# Antibody Fv variants against a carboxymuconolactone decarboxylase family protein

The target was a carboxymuconolactone decarboxylase family protein from Burkholderiales.

Target sequence: MLTTERKPSSAVLAAANAQAMAHYRDMRVALMPAPGVDTATCEIVLAMQLALRGHEVPFKVHAMRAMAQGVSPSQLEGLLMAGLGVTFVAFEAARALEWLREAQAEAHQSASLPNSNDPGPGPQ

Starting Fv, numbered sequentially along each chain: VH: QVQLQQSGPRLVRPSQTLSLTCAISGDSVSDDYVSWSWIRQSPSRGLEWLGRTYSDYGLKNKYAVSVESRITVNPDTSRNQFTLQLNSVTPEDTALYYCARTNFVVPPPNAFGYWGQGTLVTVSS VL: QSALTQPASVSGSPGQSITISCTGTSSEVGGGSFIHWYQQHPDKAPKVLLYEDSKRASGVSSRFSGSKSGNTASLTISGLQAEDQADYHCQSQGIGSPPVFGGGTKLTVL

In silico complex, binder last:
């Protein structure tokens, strides 16, 4: 069984048309952050929306970007739990918590393995 | 184990550009779970974070307001390193410069867990 | 010039406990921000001691503990040893904010 995480949709699409996806990247850069809103807040909102929609790979990408802006993994857990009973039903909250734990486990594995960056989620 | 090895000049004249390099072993500069920072230390200001870079194109480099008009931090994937360029230096830029790595996913998240050996840079004529 | 205030120096005798404070605004210390602590021996880079107010980094002795009340974070070192003589730095980490360091505290073991 293959045990790899899927690449983000943008990476798959770039293999099909790199020029078009360069323009897509420029659009994404221009939209972030929203005027008057810090990047961390924007990424939190995107991550929570993706968790609701059930989009694992995009959720992990935007959760990672939020964490890169100073949001801790425990703060993201608290935000997912805050939605339980309001926007999330139990399986949706549990699913997103599991995705967050998986991202943490992958990062922990990568940091402790020899040559961990050679086989990482980036291009091979 | 992750190690950061710094190189660069120790003396820079005022108005010139300070350039430092941080070579990475045990990790990739393209690691999606980390950011790469420059931090300096002086007796008058203590530790001061200057800026950071990421591998993810969706994340813009971030710089301290005090230097943002003069600083650039760039990754170099082919040499597995990242650089600091600080333009138009003055004697106030005299400090011990460190490169550092932050993993923002695993403990300790958003703390600086790995540091280079430090480079004392003097700015004087 | 940092926004976080630490005492410039603290001293104690072997076996005693000492506390180093780190005071800032509610956005820097309280209000959902975390404080990290670093130990720095002479001529060495800082190393993470505590993170997220009170969690110990790997390999750090339980003699080091952290707490936070209001806008003040505290590092406590119990059973003081000669090896604890070093500089100690606090760092604030808020959501969306750049990291901010305190001015540092020199601990002298008498």
């Amino acid at each position: 069984m293959l045990t790899t995480e899927r690449k983000p949709s943008s990476a798959v699409l770039a293999a099909a048309n790199a020029q078009a996806m360069a323009h897509y990247r420029d659009m994404r850069v221009a939209l972030m952050p929203a005027p008057g809103v810090d990047t961390a807040t924007c990424e939190i909102v995107l991550a929570m929306q993706l968790a609701l929609r059930g989009h694992e790979v995009p959720f992990k990408v935007h959760a990672m970007r939020a964490m890169a802006q100073g949001v801790s993994p425990s703060q993201l857990e608290g935000l997912l739990m805050a939605g339980l009973g309001v926007t999330f039903v139990a399986f949706e909250a549990a699913r997103a918590l599991e995705w967050l734990r998986e991202a943490q486990a992958e990062a922990h594995q990568s940091a402790s393995l020899p040559n961990s960056n050679d086989p990482g989620p980036g291009p091979q | 184990q992750v190690q950061l090895q710094q190189s660069g000049p120790r003396l820079v004249r005022p108005s010139q550009t300070l350039s430092l390099t941080c070579a990475i072993s045990g990790d990739s500069v393209s690691d999606d779970y980390v950011s790469w920072s420059w931090i300096r230390q002086s007796p008058s200001r203590g530790l001061e974070w200057l800026g950071r870079t990421y591998s993810d194109y969706g994340l813009k480099n971030k710089y301290a307001v005090s230097v943002e008009s003069r600083i650039t931090v760039n990754p170099d994937t082919s040499r597995n390193q990242f650089t600091l360029q600080l333009n138009s230096v003055t004697p106030e830029d005299t400090a011990l410069y460190y490169c550092a790595r932050t993993n923002f996913v695993v403990p300790p998240p958003n703390a600086f867990g790995y540091w280079g050996q430090g480079t004392l840079v003097t700015v004087s004529s | 010039q940092s926004a976080l205030t630490q005492p410039a120096s603290v001293s104690g005798s072997p076996g005693q406990s000492i506390t180093i404070s780190c005071t800032g605004t509610s956005s820097e210390v309280g209000g959902g921000s975390f404080i990290h602590w670093y130990q720095q021996h002479p001529d060495k880079a800082p190393k993470v001691l505590l993170y997220e107010d009170s969690k110990r980094a790997s390999g750090v002795s339980s003699r080091f503990s952290g707490s936070k009340s209001g806008n003040t974070a505290s590092l406590t070192i119990s059973g003081l040893q000669a090896e604890d003589q070093a500089d100690y730095h606090c760092q604030s980490q808020g959501i969306g904010s750049p990291p901010v360091f305190g001015g540092g505290t020199k601990l002298t073991v008498l």

All structures and binding outcomes here were predicted by a model, and none was measured in an assay.

## The heavy-chain loops and the target helices

The first mutant was heavy-chain G58→D + V105→T. G58 had grazed target R65, while V105 had rested against target M64, Q104 and A107. Computed binding held level, so the starting design remained the reference. D58 formed a salt bridge with R65 as heavy-chain D56 lost its own, suggesting that one acid merely replaced another. T105 lay against target M64 and M67.

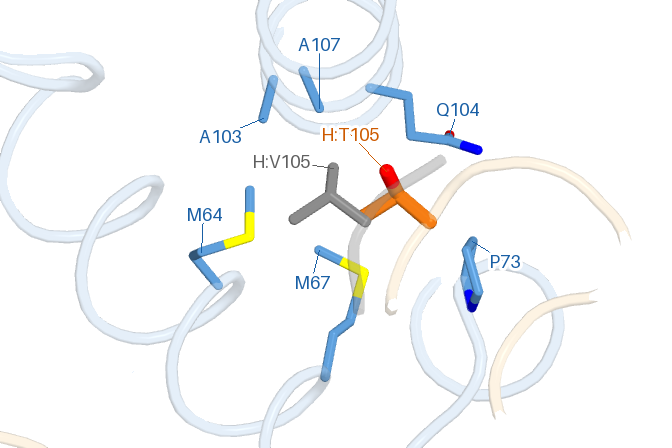
Heavy-chain V105→T, with the old side chain in gray, the new one in orange, and target residues including M64, M67 and Q104 in blue. Here and below, any dashes link polar atoms that lie close in one sampled model; the text goes by what most predictions agree on, which may be fewer bonds.

Heavy-chain D32→I replaced a residue in marginal contact with target M64. Computed binding went up, and this mutant became the reference. I32 hardly touched M64 either, so its own contacts did not explain the gain. The effect may have been indirect: among other changes, the heavy-chain V105 backbone gained a hydrogen bond to target Q104, and neighboring V106 settled against the same residue.

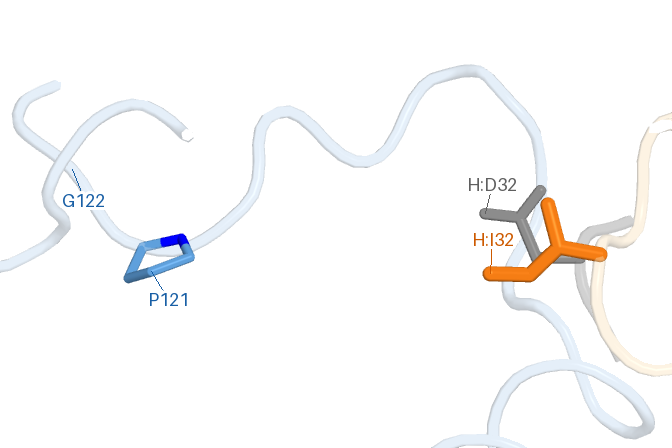
Heavy-chain D32→I with target P121 and G122.

In heavy-chain K60→F + R101→S, the lysine had hydrogen-bonded to the backbone of target M32, and the arginine had brushed target A111. Computed binding fell sharply. Neither replacement kept a steady contact, and heavy-chain Y54 lost its hydrogen bond to target A68. Phenylalanine cannot donate lysine's hydrogen bond, but either mutation could have caused the drop.

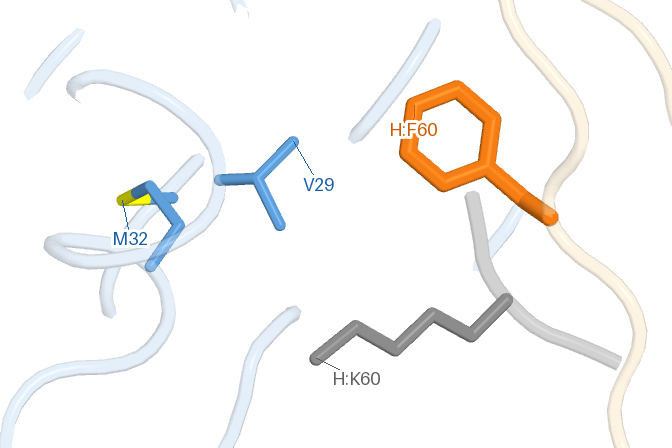
Heavy-chain K60→F with target V29 and M32.

## CDR-H2 and CDR-L1 along target M64 to Q75

The next mutant combined heavy-chain D56→W + light-chain F34→L. D56 had touched target M64 and formed a salt bridge with R65, and F34 had covered target S72 and Q75. Computed binding was about the same, and neither mutation was kept. W56 spread over target V61, M64 and R65, perhaps making up for the salt bridge with broader packing, while the smaller L34 reached only Q75.

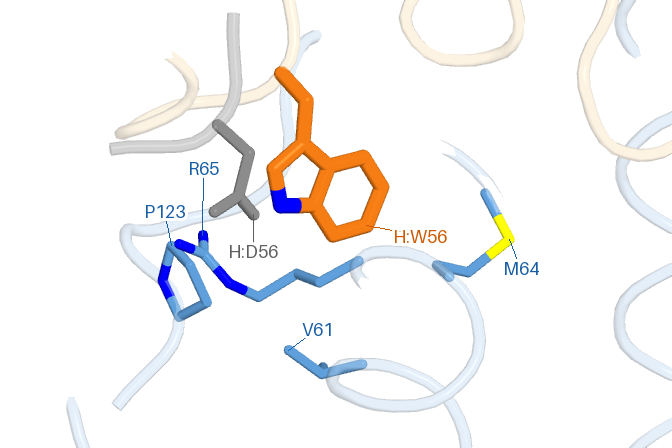
Heavy-chain D56→W with target V61, M64 and R65.

Light-chain F34→Y added a hydroxyl to the ring lying on target S72 and Q75. This left computed binding essentially unchanged, and the reference stood. Y34 retained only the S72 contact. Taken with the leucine variant, this suggested a tolerant position.

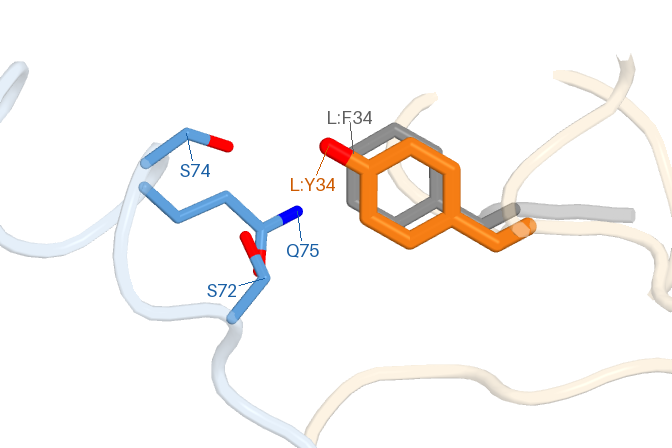
Light-chain F34→Y with target S72, S74 and Q75.

Heavy-chain Y54→R replaced a tyrosine that had leaned on target A68 and hydrogen-bonded to its backbone. Computed binding went down. R54 found no steady partner, the Fv shifted, and heavy-chain D56 lost its salt bridge to target R65. A flexible, charged side chain probably covered the small, nonpolar alanine less well than a ring did.

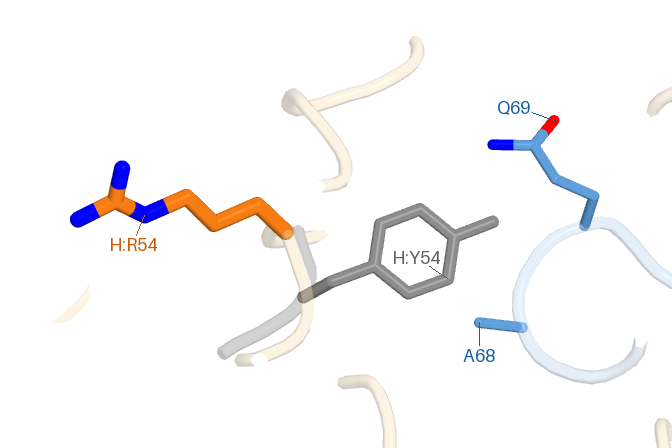
Heavy-chain Y54→R with target A68 and Q69.

## CDR-H2 and CDR-H3 around target R65 and M67

Heavy-chain D56→Q + V105→F altered both loops. D56 had engaged target M64 and R65, while V105 had met target M67, Q104 and A107. The result was a large drop in computed binding. F105 kept the valine's partners and added target M64, P73 and A103, but Q56 held no steady contact. The lost salt bridge, crowding by the larger ring, or both may have outweighed the extra packing.

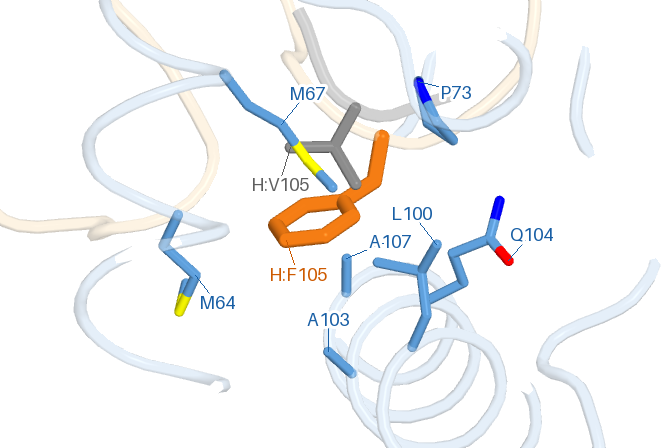
Heavy-chain V105→F with target M64, M67, P73, A103, Q104 and A107.

Heavy-chain F104→H + N110→G changed a ring seated on target M64, M67 and A68 and an amide hydrogen-bonded to the M67 backbone. Computed binding hardly moved, and the reference was retained. In a shifted pose, H104 stayed against M67 and A68 and made its own hydrogen bond to the M67 backbone. It may have compensated for G110, which had no steady contact.

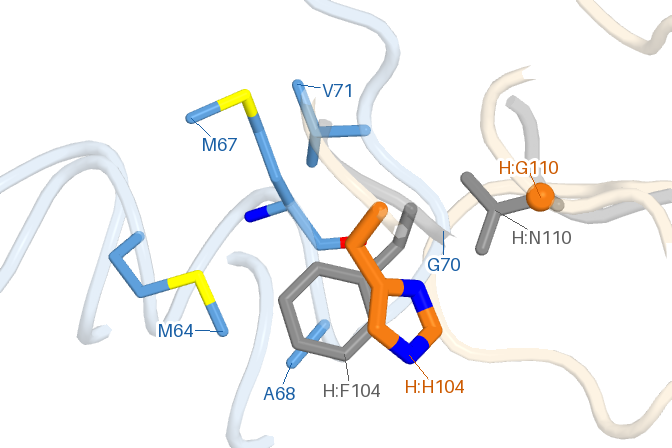
Heavy-chain F104→H + N110→G with target M64, M67, A68 and G70.

Heavy-chain G58→Y + N110→G removed the same amide from beside target M67, this time while replacing the glycine that skimmed target R65. Computed binding rose, and both mutations entered the reference. Y58 packed against target R25, V29 and R65, and light-chain Q93 gained a hydrogen bond to the target G70 backbone. G110 again had no steady partner. Aromatic rings pack well along arginine side chains, making Y58 a plausible contributor, although neither mutation was tested alone.

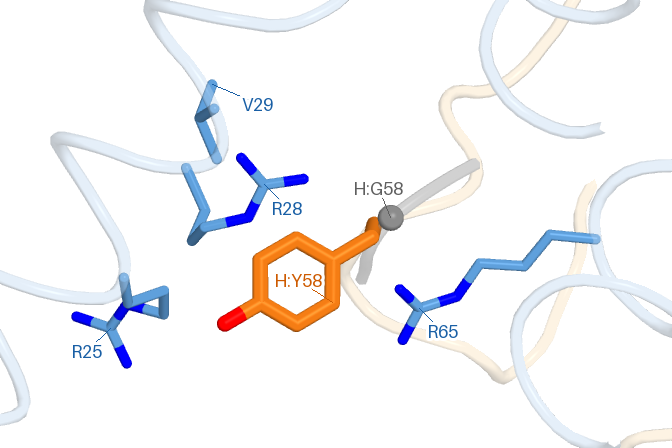
Heavy-chain G58→Y with target R25, R28, V29 and R65.

## CDR-H2 and the light chain around target A68 to G70

Heavy-chain L59→V + light-chain D53→N came next. L59 had lain against target R65 and A68, whereas D53 had no regular target contact. Computed binding went up, making this the new reference. V59 met target R65 and Q69, and N53 stayed unengaged. Heavy-chain Y33 gained packing with target A103, as did light-chain Q93 with target G70, while heavy-chain Y54 and K62 lost hydrogen bonds. The shorter valine may have let the loops settle differently, but its effect could not be separated from that of N53.

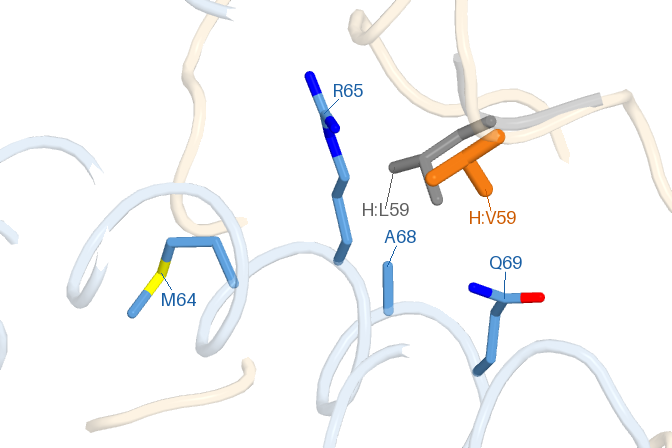
Heavy-chain L59→V with target R65, A68 and Q69.

In heavy-chain Y54→S + light-chain S33→N, the tyrosine had still rested on target A68, and the light-chain serine had lacked a steady partner. Computed binding dropped steeply. Neither new residue held on to the target, the pose moved, and heavy-chain V59 slid from target Q69 to A68. Loss of the ring was the likelier cause, since Y54→R alone had also lowered predicted binding.

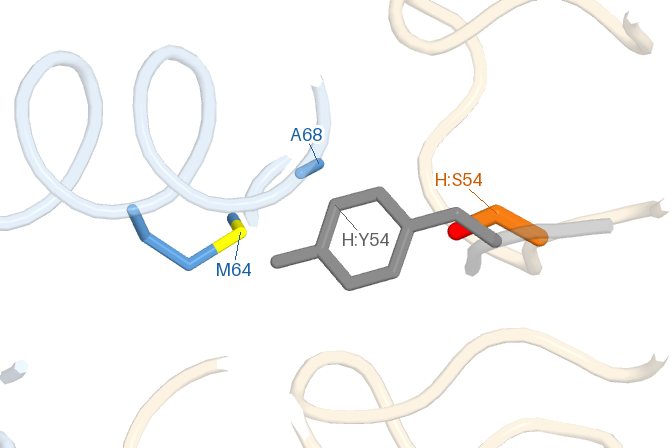
Heavy-chain Y54→S with target M64 and A68.

Light-chain G94→A added a methyl group to a residue in faint contact with target Q69 and G70. There was no appreciable change in computed binding, and glycine was kept. A94 touched the same residues just as lightly, so the methyl apparently fitted without adding anything.

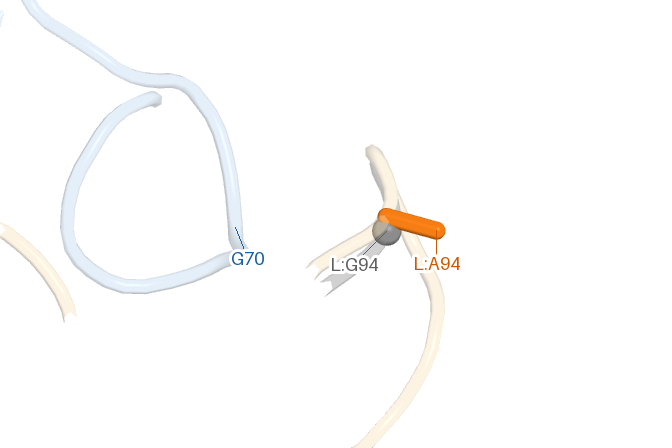
Light-chain G94→A with target G70.

Heavy-chain D56→Y + light-chain G94→Q replaced the acid paired with target R65 and the glycine beside target Q69 and G70. Computed binding ended up far below the reference. The Fv changed position, with Y56 lying on target R65, A68 and Q69 and Q94 making no lasting contact. Heavy-chain Y33 lost its hold on target E106. Either larger side chain might have displaced the Fv, and the missing salt bridge may have contributed.

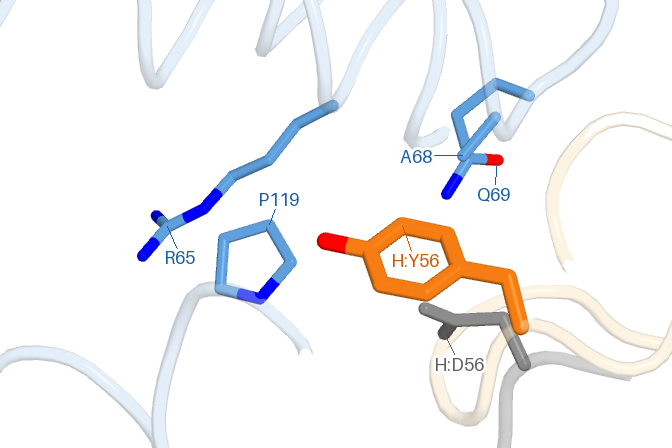
Heavy-chain D56→Y with target R65, A68 and Q69, the old binder overlaid on the new pose.

Heavy-chain Y57→E + light-chain Q93→H exchanged a ring resting on target R25 and a glutamine that both touched target G70 and hydrogen-bonded to its backbone. Computed binding declined. E57 formed a salt bridge with R25 and H93 preserved the G70 interactions, but the pose shifted and light-chain I95 came away from target I44. The new charge pair seemingly did not repay the packing lost across the interface.

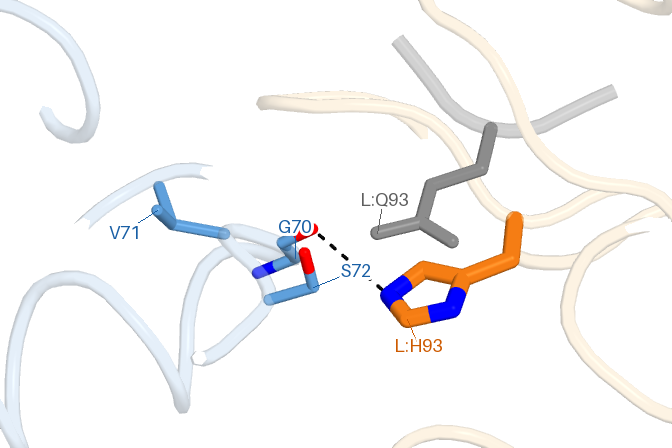
Light-chain Q93→H with target G70, V71 and S72.

## The heavy chain across target M64 to Q69 and A103 to A111

Heavy-chain R101→E + F104→R changed the charges in CDR-H3, where R101 had only just reached target A111 and F104 had sat on target M67 and A68. Computed binding went down by a wide margin. R104 kept the ring's partners, while E101 had none. Placing a charge on this nonpolar patch was probably costly, but R101 may also have supported the loop, as both mutants lacking it fared much worse.

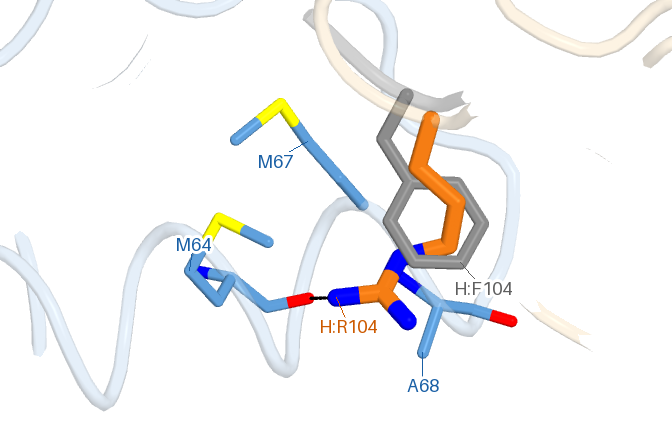
Heavy-chain F104→R with target M64, M67 and A68.

Heavy-chain Y33→F removed the hydroxyl from a tyrosine that had touched target M64, A103, E106 and A107 and hydrogen-bonded to E106. Computed binding stayed about level, and the reference kept its tyrosine. F33 preserved the packing without the hydrogen bond, suggesting that the ring did most of the work.

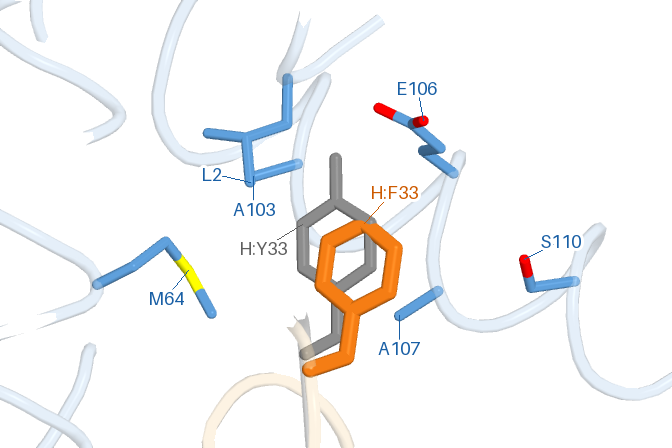
Heavy-chain Y33→F with target M64, A103, E106 and A107.

In heavy-chain G26→R + V59→T, the glycine had grazed target S110 and A111, and the valine had pressed against target R65 and Q69. Computed binding fell. R26 only brushed target L113, and T59 sat loosely by R65, A68 and Q69. The hydrogen bonds of heavy-chain Y54 and K62 returned, while packing on target A103 and G70 was lost. Threonine's polarity may have undone the fit seen with valine, though an effect of R26 could not be excluded.

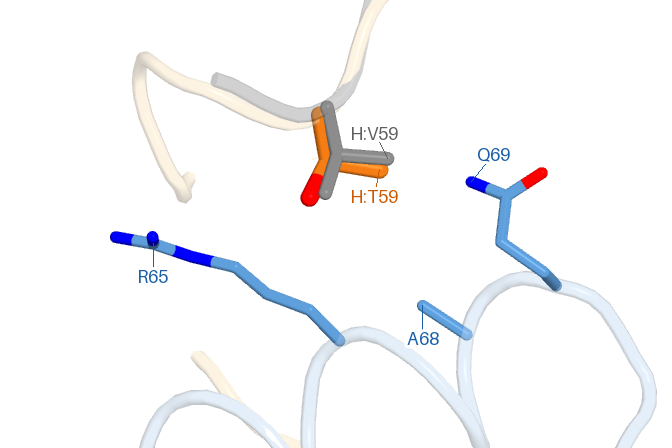
Heavy-chain V59→T with target R65, A68 and Q69.

## The whole interface

The best design carried heavy-chain D32→I + G58→Y + L59→V + N110→G and light-chain D53→N. Its computed binding was far above that of the start, and its interface was predicted with confidence.

Final Fv: VH: QVQLQQSGPRLVRPSQTLSLTCAISGDSVSDIYVSWSWIRQSPSRGLEWLGRTYSDYYVKNKYAVSVESRITVNPDTSRNQFTLQLNSVTPEDTALYYCARTNFVVPPPGAFGYWGQGTLVTVSS VL: QSALTQPASVSGSPGQSITISCTGTSSEVGGGSFIHWYQQHPDKAPKVLLYENSKRASGVSSRFSGSKSGNTASLTISGLQAEDQADYHCQSQGIGSPPVFGGGTKLTVL

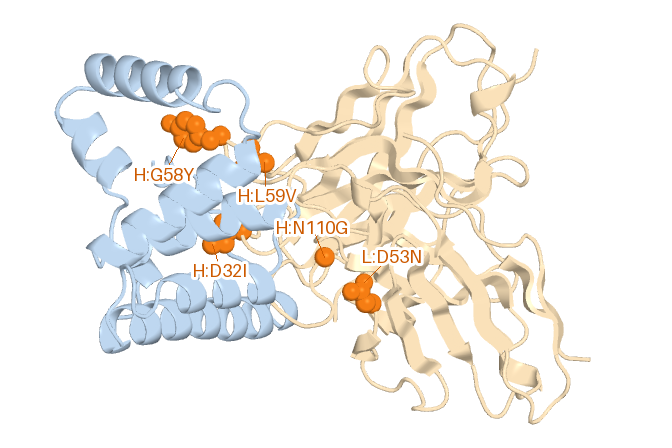
The final complex, with the target in pale blue, the binder in pale orange, and side chains that differ from the start as orange spheres.

The predictions favored aromatic and nonpolar packing over the target helices. On the heavy chain, this meant a ring at 33 against target M64 and A103, tyrosine at 54 on target A68, and an uncharged ring at 104 on target M67 and A68, with valines at 105 and 106 beside target Q104. Around target R25 and R65, the preferred heavy-chain arrangement was aspartate at 56, tyrosines at 57 and 58, and a compact valine at 59. Isoleucine was favored over aspartate at heavy-chain 32 despite little direct contact.

The light chain held target Q69 to Q75 through hydrogen bonds from Q93 and the backbones of G32 and G96, with packing from I95 and a fairly tolerant position 34.

The predictions argued most directly against removing the ring at heavy-chain 54. With less certainty, because the mutations came in pairs, they also disfavored losing heavy-chain R101 or placing a charge at 104 or a polar residue at 59 on that chain. Replacing heavy-chain D56 was risky, with only the tryptophan mutant holding level. A new salt bridge or wider contact at one position was not enough to raise predicted binding, so each is best judged by what happens to the packing around it.